Mutating a helical minibinder against a bacterial DUF488 protein

The target is a bacterial protein containing a DUF488 domain. Its binding site is formed largely by loops, together with part of a helix and a strand, and is rich in arginine and histidine.

Target sequence: MIRIKRVYEAPAPDDGPRFLVDRLWPRGLKKEELQLAGWLKEVAPSDALRHWFGHDSAKWEEFCQRYYAELETNSVAWQPLLDMARRQSITLLCSAHDKEHNNAVALRLFLESRIDDGH

Starting binder sequence: SELARLQFKLMDLQEELRDATADLEEAVREGSPGAMILARLLRKIIRETRTDIRETKAQIAAQ

A model of the two together, with the target as the first chain:
């Protein structure tokens, strides 16, 4: 199970290991409040891609395609996350306002496709 | 370059301001005690982000 939470949502015991997958630290929150297993800046979309996307949901499908291309060239950054997700529930944290069209949603879809292919 | 660095910083700040503003609007609409606690944090974030935007624009203008 790969869960997604916003950084403002309370931690829960069934979250499993918790990873921040944004490039920037969320303003106003301390490390202790997030209870992170890791801050995985290298899995976040590039600055250029994020700025191009600009939270424009009309660009969502192309954003995912470009983001997946970035991930495919950087497997060192996400392979440990995939390995852990095969064994236990994990939670991806993000700060984006749009709960449906954000980098954590795209990353979950990417990881889930690799879990399914491993069957 | 320093100008490119400042321009990227400004874009990040503007995105952060947009997200915090949208989050504040949603929290105020919800109105629960927990949402109002979050709203106070978001108002602080918005103030700080606006300050950073103003300062970054001044640095860009000085280039």
């Amino acid at each position: 199970m790969i869960r997604i939470k916003r950084v403002y949502e309370a931690p829960a015991p069934d979250d499993g290991p918790r990873f921040l997958v944004d490039r920037l630290w969320p303003r106003g929150l301390k490390k202790e409040e997030l209870q992170l297993a890791g801050w995985l800046k290298e899995v976040a979309p590039s600055d250029a891609l994020r700025h191009w996307f600009g939270h424009d949901s009309a660009k969502w499908e192309e954003f995912c395609q470009r983001y997946y291309a970035e991930l495919e060239t950087n497997s060192v950054a996400w392979q440990p996350l995939l390995d852990m997700a095969r064994r236990q529930s994990i939670t991806l944290l993000c700060s984006a306002h749009d709960k449906e069209h954000n980098n954590a949603v795209a990353l979950r879809l990417f990881l889930e496709s690799r879990i399914d292919d491993g069957h | 370059s320093e100008l490119a660095r400042l321009q990227f910083k400004l874009m990040d700040l503007q995105e952060e301001l947009r997200d915090a503003t949208a989050d504040l609007e949603e929290a105020v609409r919800e109105g629960s005690p927990g949402a109002m606690i979050l709203a106070r944090l978001l108002r602080k974030i918005i103030r700080e982000t606006r300050t950073d935007i103003r300062e970054t624009k001044a640095q860009i203008a000085a280039q």

The binder has 63 residues. Its first helix runs past the target's H51, R50, H55 and H97, while its second faces the target's Y8 and R27. All structures and binding outcomes here are computational estimates, and none has been measured. Every mutation is in the binder, and each variant is built on and compared with the template, the best design up to that point.

We begin with E to L at position 15, in the first helix. The glutamate forms a salt bridge with the target's R50 and both hydrogen-bonds to and rests against its H55. The calculation favors the mutation, and it enters the template. Leucine lies against the target's G54 and H55, while the binder's R18 and D19 gain hydrogen bonds to the backbone of target G54 and H97, respectively. A nonpolar side chain may cover this surface well enough, and shed water cheaply enough, to outweigh the lost salt bridge.

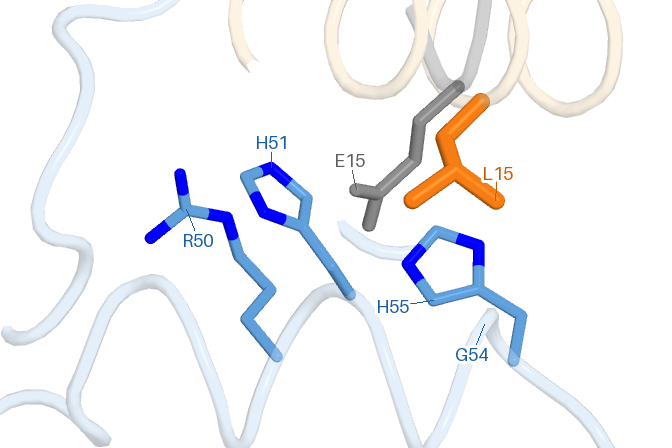
E to L at position 15, with the old side chain in gray, the new one in orange and target R50, H51, G54 and H55 in blue. The close-ups each come from a single predicted structure, whose polar contacts are dashed; the text follows the consensus of the predictions, so the two can differ.

Next comes A to G at position 22, where the methyl group sits against the target's H97. Predicted binding is essentially unchanged, so alanine stays. Glycine hardly reaches H97. Elsewhere, binder D19 meets target A96 and binder E26 pairs with target K99, while binder L41 leaves target G28. The methyl contact seems either minor or replaceable.

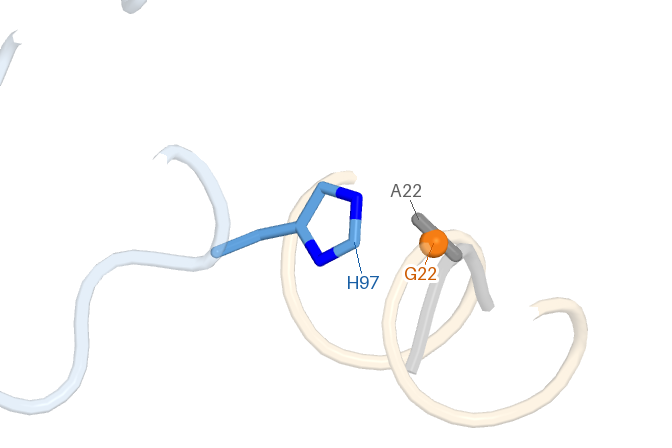
A to G at position 22, beside target H97.

One variant combines E to D at position 16 with D to L at position 19. Binder E16 lies against the target's R27 and forms a salt bridge with it. Binder D19 hydrogen-bonds to target H55 and to the backbone of target H97, a residue it also rests on. The pair is strongly disfavored by the calculation and is dropped. No reliable bound arrangement emerges, so there are no new contacts to read and no way to separate the two mutations.

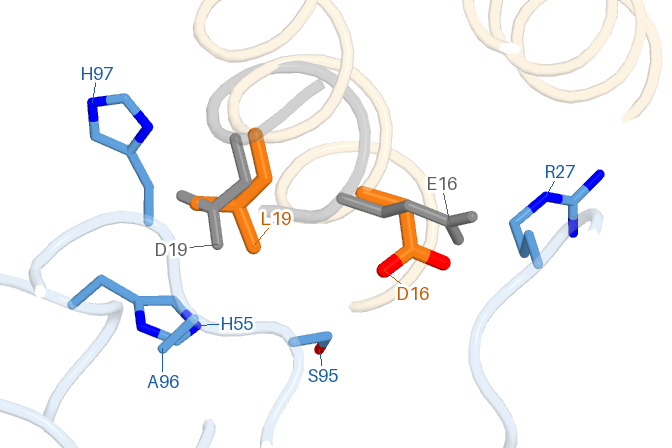
E to D at position 16 and D to L at position 19, with target R27, H55, S95, A96 and H97.

D to H at position 19 changes only the aspartate that links the target's H55 and H97. This is predicted to weaken binding greatly, and again the binder cannot be placed with confidence. Histidine can make hydrogen bonds, but it is bulkier and lacks the negative charge, which suggests that polarity alone is insufficient here.

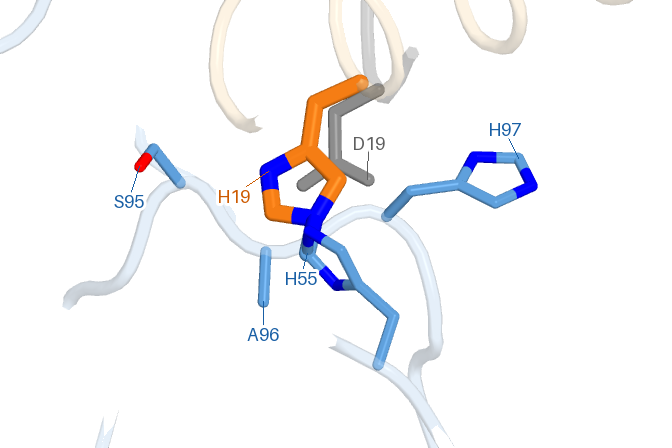
D to H at position 19, with target H55, S95, A96 and H97.

Earlier in the same helix, D to N at position 12 alters a residue that touches the target's L24 and H51, hydrogen-bonds to H51 and forms a salt bridge with target R50. The calculation disfavors it heavily. Asparagine still touches L24, but it offers R50 only a hydrogen bond and loses H51, and binder E16 no longer rests on target R27. Because the two side chains are so similar in shape, the carboxylate's charge and hydrogen-bonding pattern are probably what matter.

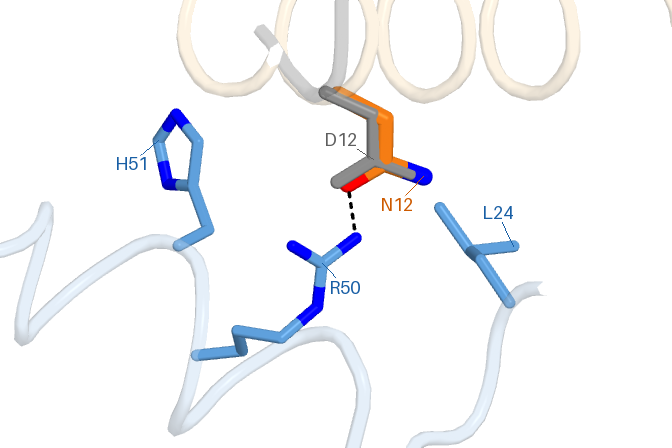
D to N at position 12, with target L24, R50 and H51.

D to E at position 23 lengthens an acid that forms a salt bridge with the target's R6 while hydrogen-bonding to and lying against its H97. Predicted binding falls sharply. Glutamate keeps the salt bridge and hydrogen bond but loses the close fit against H97, and binder D19 loses its bond to that residue's backbone. New contacts, from binder E26 to target H97 and binder I45 to target G28, do not compensate. The spacing here may suit only the shorter acid.

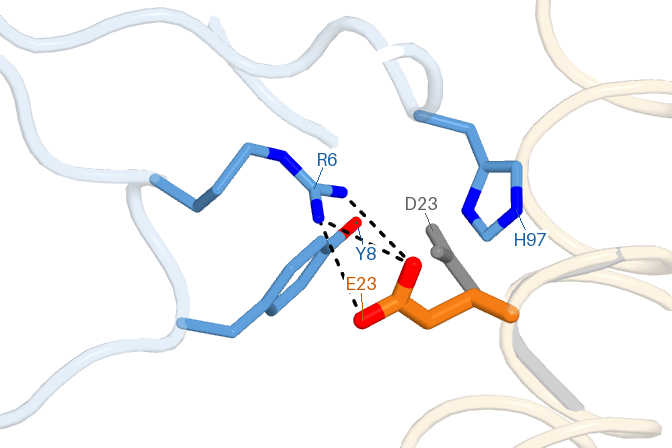
D to E at position 23, with target R6, Y8 and H97.

With D to V at position 19, a branched hydrocarbon replaces the aspartate bonded to target H55 and the H97 backbone. The variant is strongly disfavored. Valine touches H55, but makes no hydrogen bonds and has no contact with H97. A compact side chain apparently also needs the right polar atoms to span these histidines.

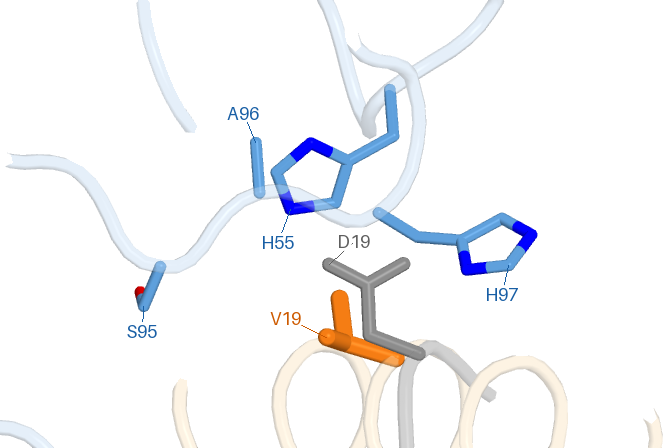
D to V at position 19, with target H55, S95, A96 and H97.

R to E at position 18 reverses the charge of a residue that hydrogen-bonds to the backbone of the target's G54. The mutation is predicted to strengthen binding, and the template now carries L15 and E18. Glutamate only grazes target G54 and H55, and binder D19 loses its bond to the target's H97 backbone, so the contacts do not explain the gain. A negative charge may simply suit this arginine-rich site better.

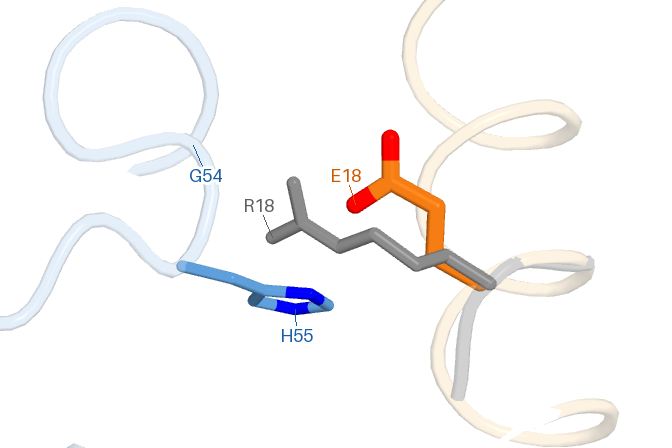
R to E at position 18, with target G54 and H55.

D to G at position 23 removes the side chain that joins the target's R6 and H97. A large loss of binding is predicted. Glycine makes only glancing contact with R6, and the return of the hydrogen bond from binder D19 to the H97 backbone does not rescue it. Taken with the glutamate variant, this suggests that position 23 needs both the charge and the dimensions of aspartate.

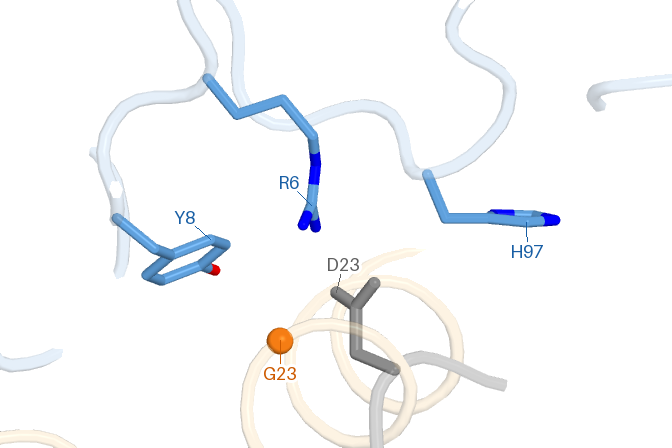
D to G at position 23, with target R6, Y8 and H97.

A to T at position 22 enlarges the small residue lying against the target's H97. The calculation disfavors the change. Threonine keeps that contact, and binder D19 and E26 even gain hydrogen bonds to H97, so the contacts give no clear reason. Its branched side chain may fit awkwardly, and it is less suited to a helix than alanine.

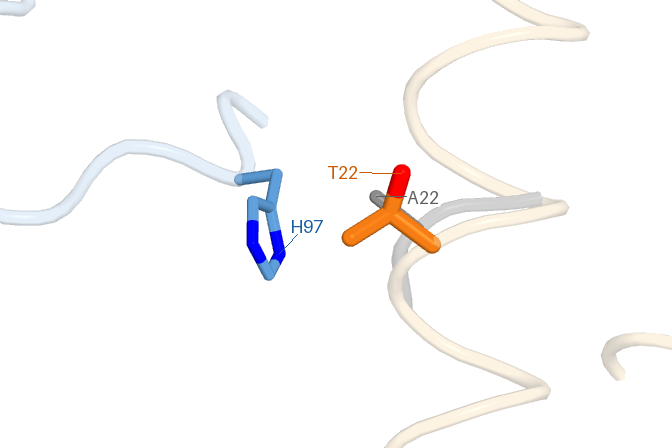
A to T at position 22, beside target H97.

Another variant pairs F to N at position 8 with I to M at position 45, one in each helix. Binder F8 rests on the target's D47 and H51, and binder I45 on its R27. Together the mutations are favored, and both join the template. Asparagine hydrogen-bonds to D47 and H51 while still lying against H51, and methionine keeps the contact with R27. In addition, binder L15 reaches H51, and binder E48 settles against R27 in a salt bridge. Better polar pairing in either region could explain the gain, but neither mutation is tested alone.

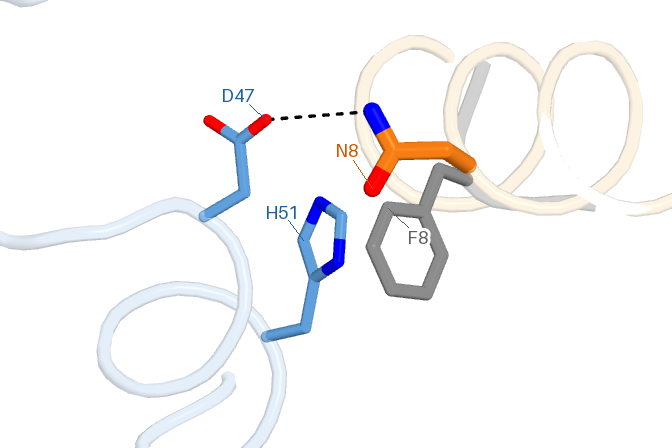
F to N at position 8, from the variant that also has I to M at position 45, with target D47 and H51.

L to M at position 15 arrives with L to S at position 41. Binder L15 covers the target's H51, G54 and H55, and binder L41, in the second helix, touches its Y8. This combination is predicted to weaken binding and is set aside. Methionine keeps the leucine's partners and adds target R50, but serine makes no lasting contact, and binder E48 loses its salt bridge to target R27. A looser hold by the second helix is a plausible cause, though methionine could also contribute.

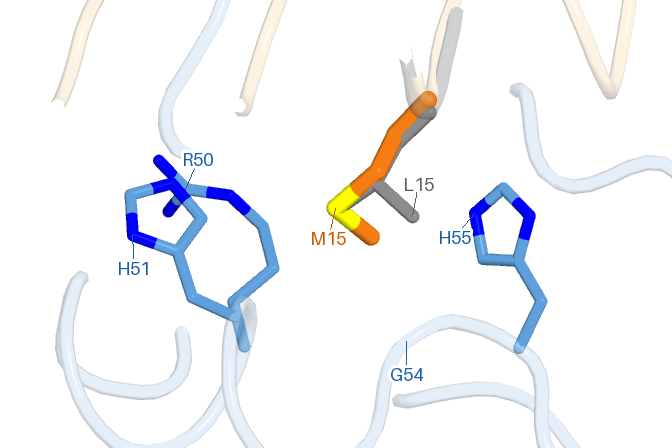
L to M at position 15, from the variant that also has L to S at position 41, with target R50, H51, G54 and H55.

Now L to I at position 15 is combined with D to R at position 19. The leucine touches target H51, G54 and H55, while the aspartate hydrogen-bonds to H55 and rests against it and target H97. The calculation strongly disfavors the pair. Isoleucine loses G54. Arginine gives up H55, lying instead along target S95, A96 and H97 and bonding to the S95 backbone. The other results at position 19 make arginine the likelier cause, although the effect of isoleucine is not isolated.

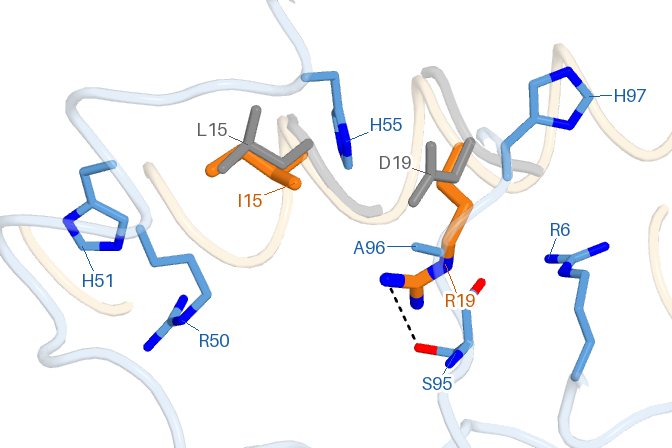
L to I at position 15 and D to R at position 19, with target R6, R50, H51, H55, S95, A96 and H97.

A to S at position 22 adds a hydroxyl to the residue touching the target's H97. The calculation finds little difference, and the template keeps alanine. Serine preserves the contact. Since glycine is also tolerated and threonine is not, small size appears to be the main requirement.

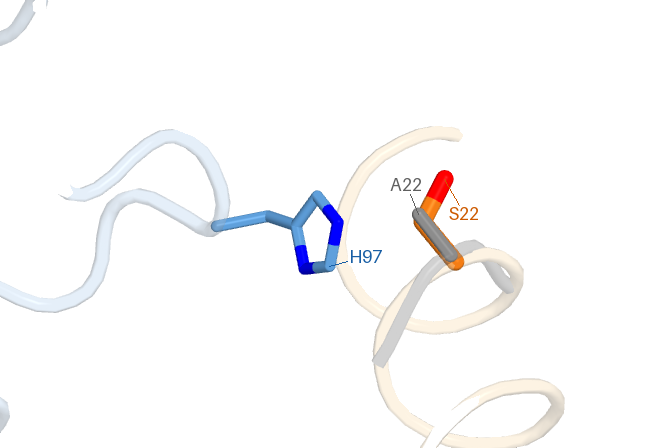
A to S at position 22, beside target H97.

E to L at position 16 removes the charge from a residue that rests on the target's R27 and forms a salt bridge with it. The predicted effect is neutral, and glutamate is retained. Leucine still lies against R27, amid small gains and losses of contact elsewhere. Binder E48 and D52 also supply negative charge near that arginine, which may make this salt bridge dispensable.

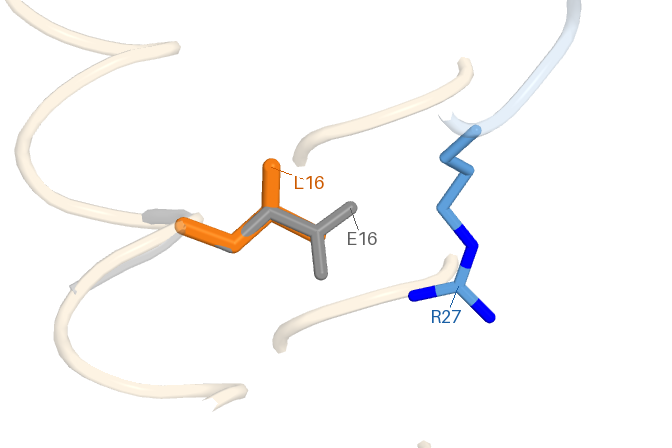
E to L at position 16, beside target R27.

In the second helix, T to V at position 49 replaces a hydroxyl that hydrogen-bonds to the target's R27 with a methyl group. Binding is predicted to stay about level, so the mutation is not adopted. Valine rests against R27, while binder E48 loses its snug contact there but keeps its salt bridge. Nonpolar contact seems to serve about as well as the hydrogen bond.

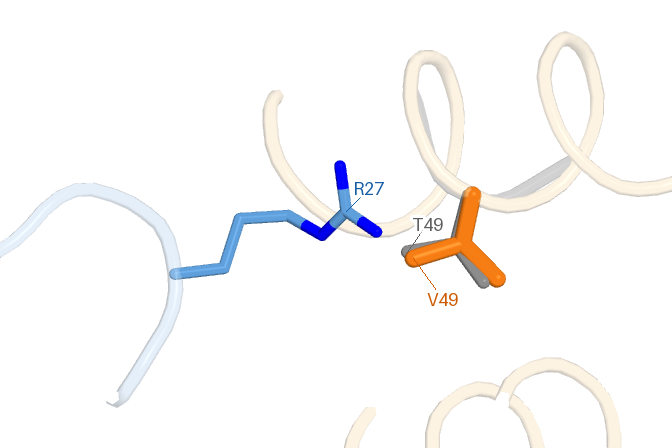
T to V at position 49, beside target R27.

M to I at position 11 changes a side chain that lies on the target's H51. The calculation has no clear preference, and methionine remains. Isoleucine makes the same contact, suggesting that either nonpolar shape can cover this part of the histidine.

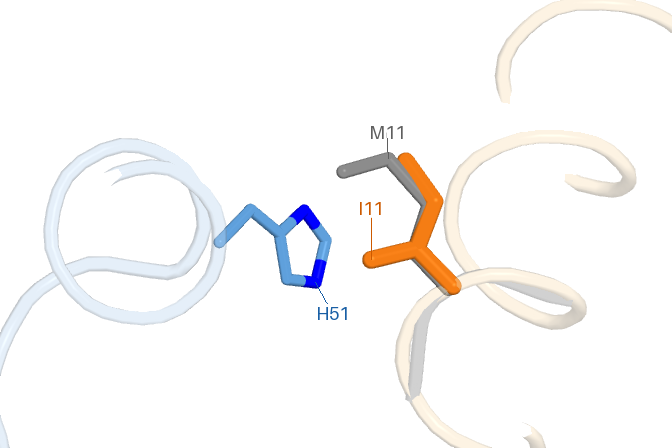
M to I at position 11, beside target H51.

E to H at position 18 comes together with E to P at position 48. In the current template, binder E18 hydrogen-bonds to the target's H55, and binder E48 lies against its R27 in a salt bridge. The variant is disfavored. Both new residues scarcely reach those partners, and binder D12 and E16 lose close contact with target H51 and R27, respectively. Two negative charges are gone and proline may distort the second helix, so the cost cannot be assigned to either mutation.

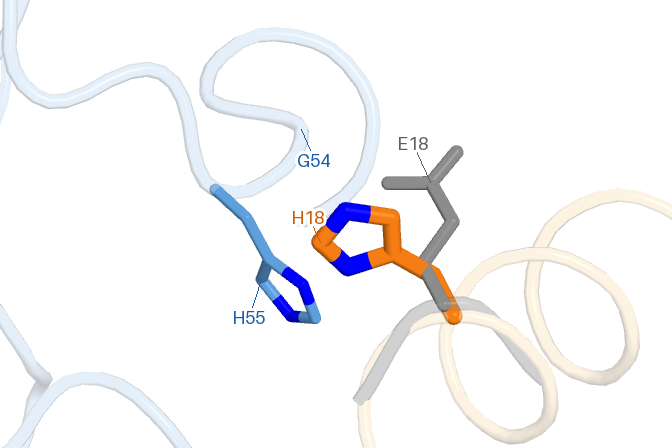
E to H at position 18, from the variant that also has E to P at position 48, with target G54 and H55.

E to V at position 48 changes just the glutamate paired with the target's R27. Weaker binding is predicted, and the template is kept. Valine makes only marginal contact with the arginine. As with proline, a short uncharged side chain probably cannot replace the reach and charge of glutamate.

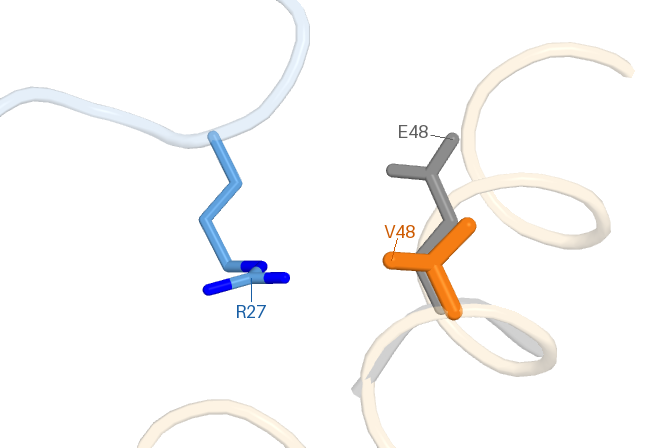
E to V at position 48, beside target R27.

The best design overall carries F to N at position 8, E to L at position 15, R to E at position 18 and I to M at position 45. It is favored over the starting binder by a wide margin, and its interface is modelled with confidence.

Final binder sequence: SELARLQNKLMDLQLELEDATADLEEAVREGSPGAMILARLLRKMIRETRTDIRETKAQIAAQ

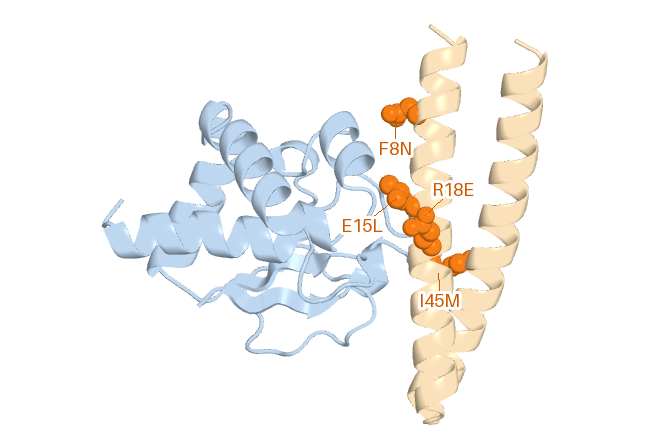
The final complex, with the target in pale blue, the binder in pale orange and side chains that differ from the start as orange spheres.

For this target, the predictions favor a first helix with precisely placed aspartates. Binder D12 engages target R50 and H51, binder D19 spans target H55 and H97, and binder D23 joins target R6 and H97. Every variant replacing one of them is strongly disfavored, even with changes as modest as asparagine at 12 or glutamate at 23. Around them, the calculation prefers leucine at 15 against target H51, G54 and H55, glutamate over arginine at 18, and a small residue at 22, where threonine is best avoided. Asparagine at 8 and methionine at 45 are supported only as a pair.

On the second helix, the predictions favor glutamate at 48 facing the target's R27, and disfavor the variants with valine or proline there. More tentatively, they support keeping leucine at 41 against the target's Y8. Positions 11, 16 and 49 each accept the nonpolar substitution tried with little predicted change, so they offer more freedom than the aspartates that appear to carry the interface.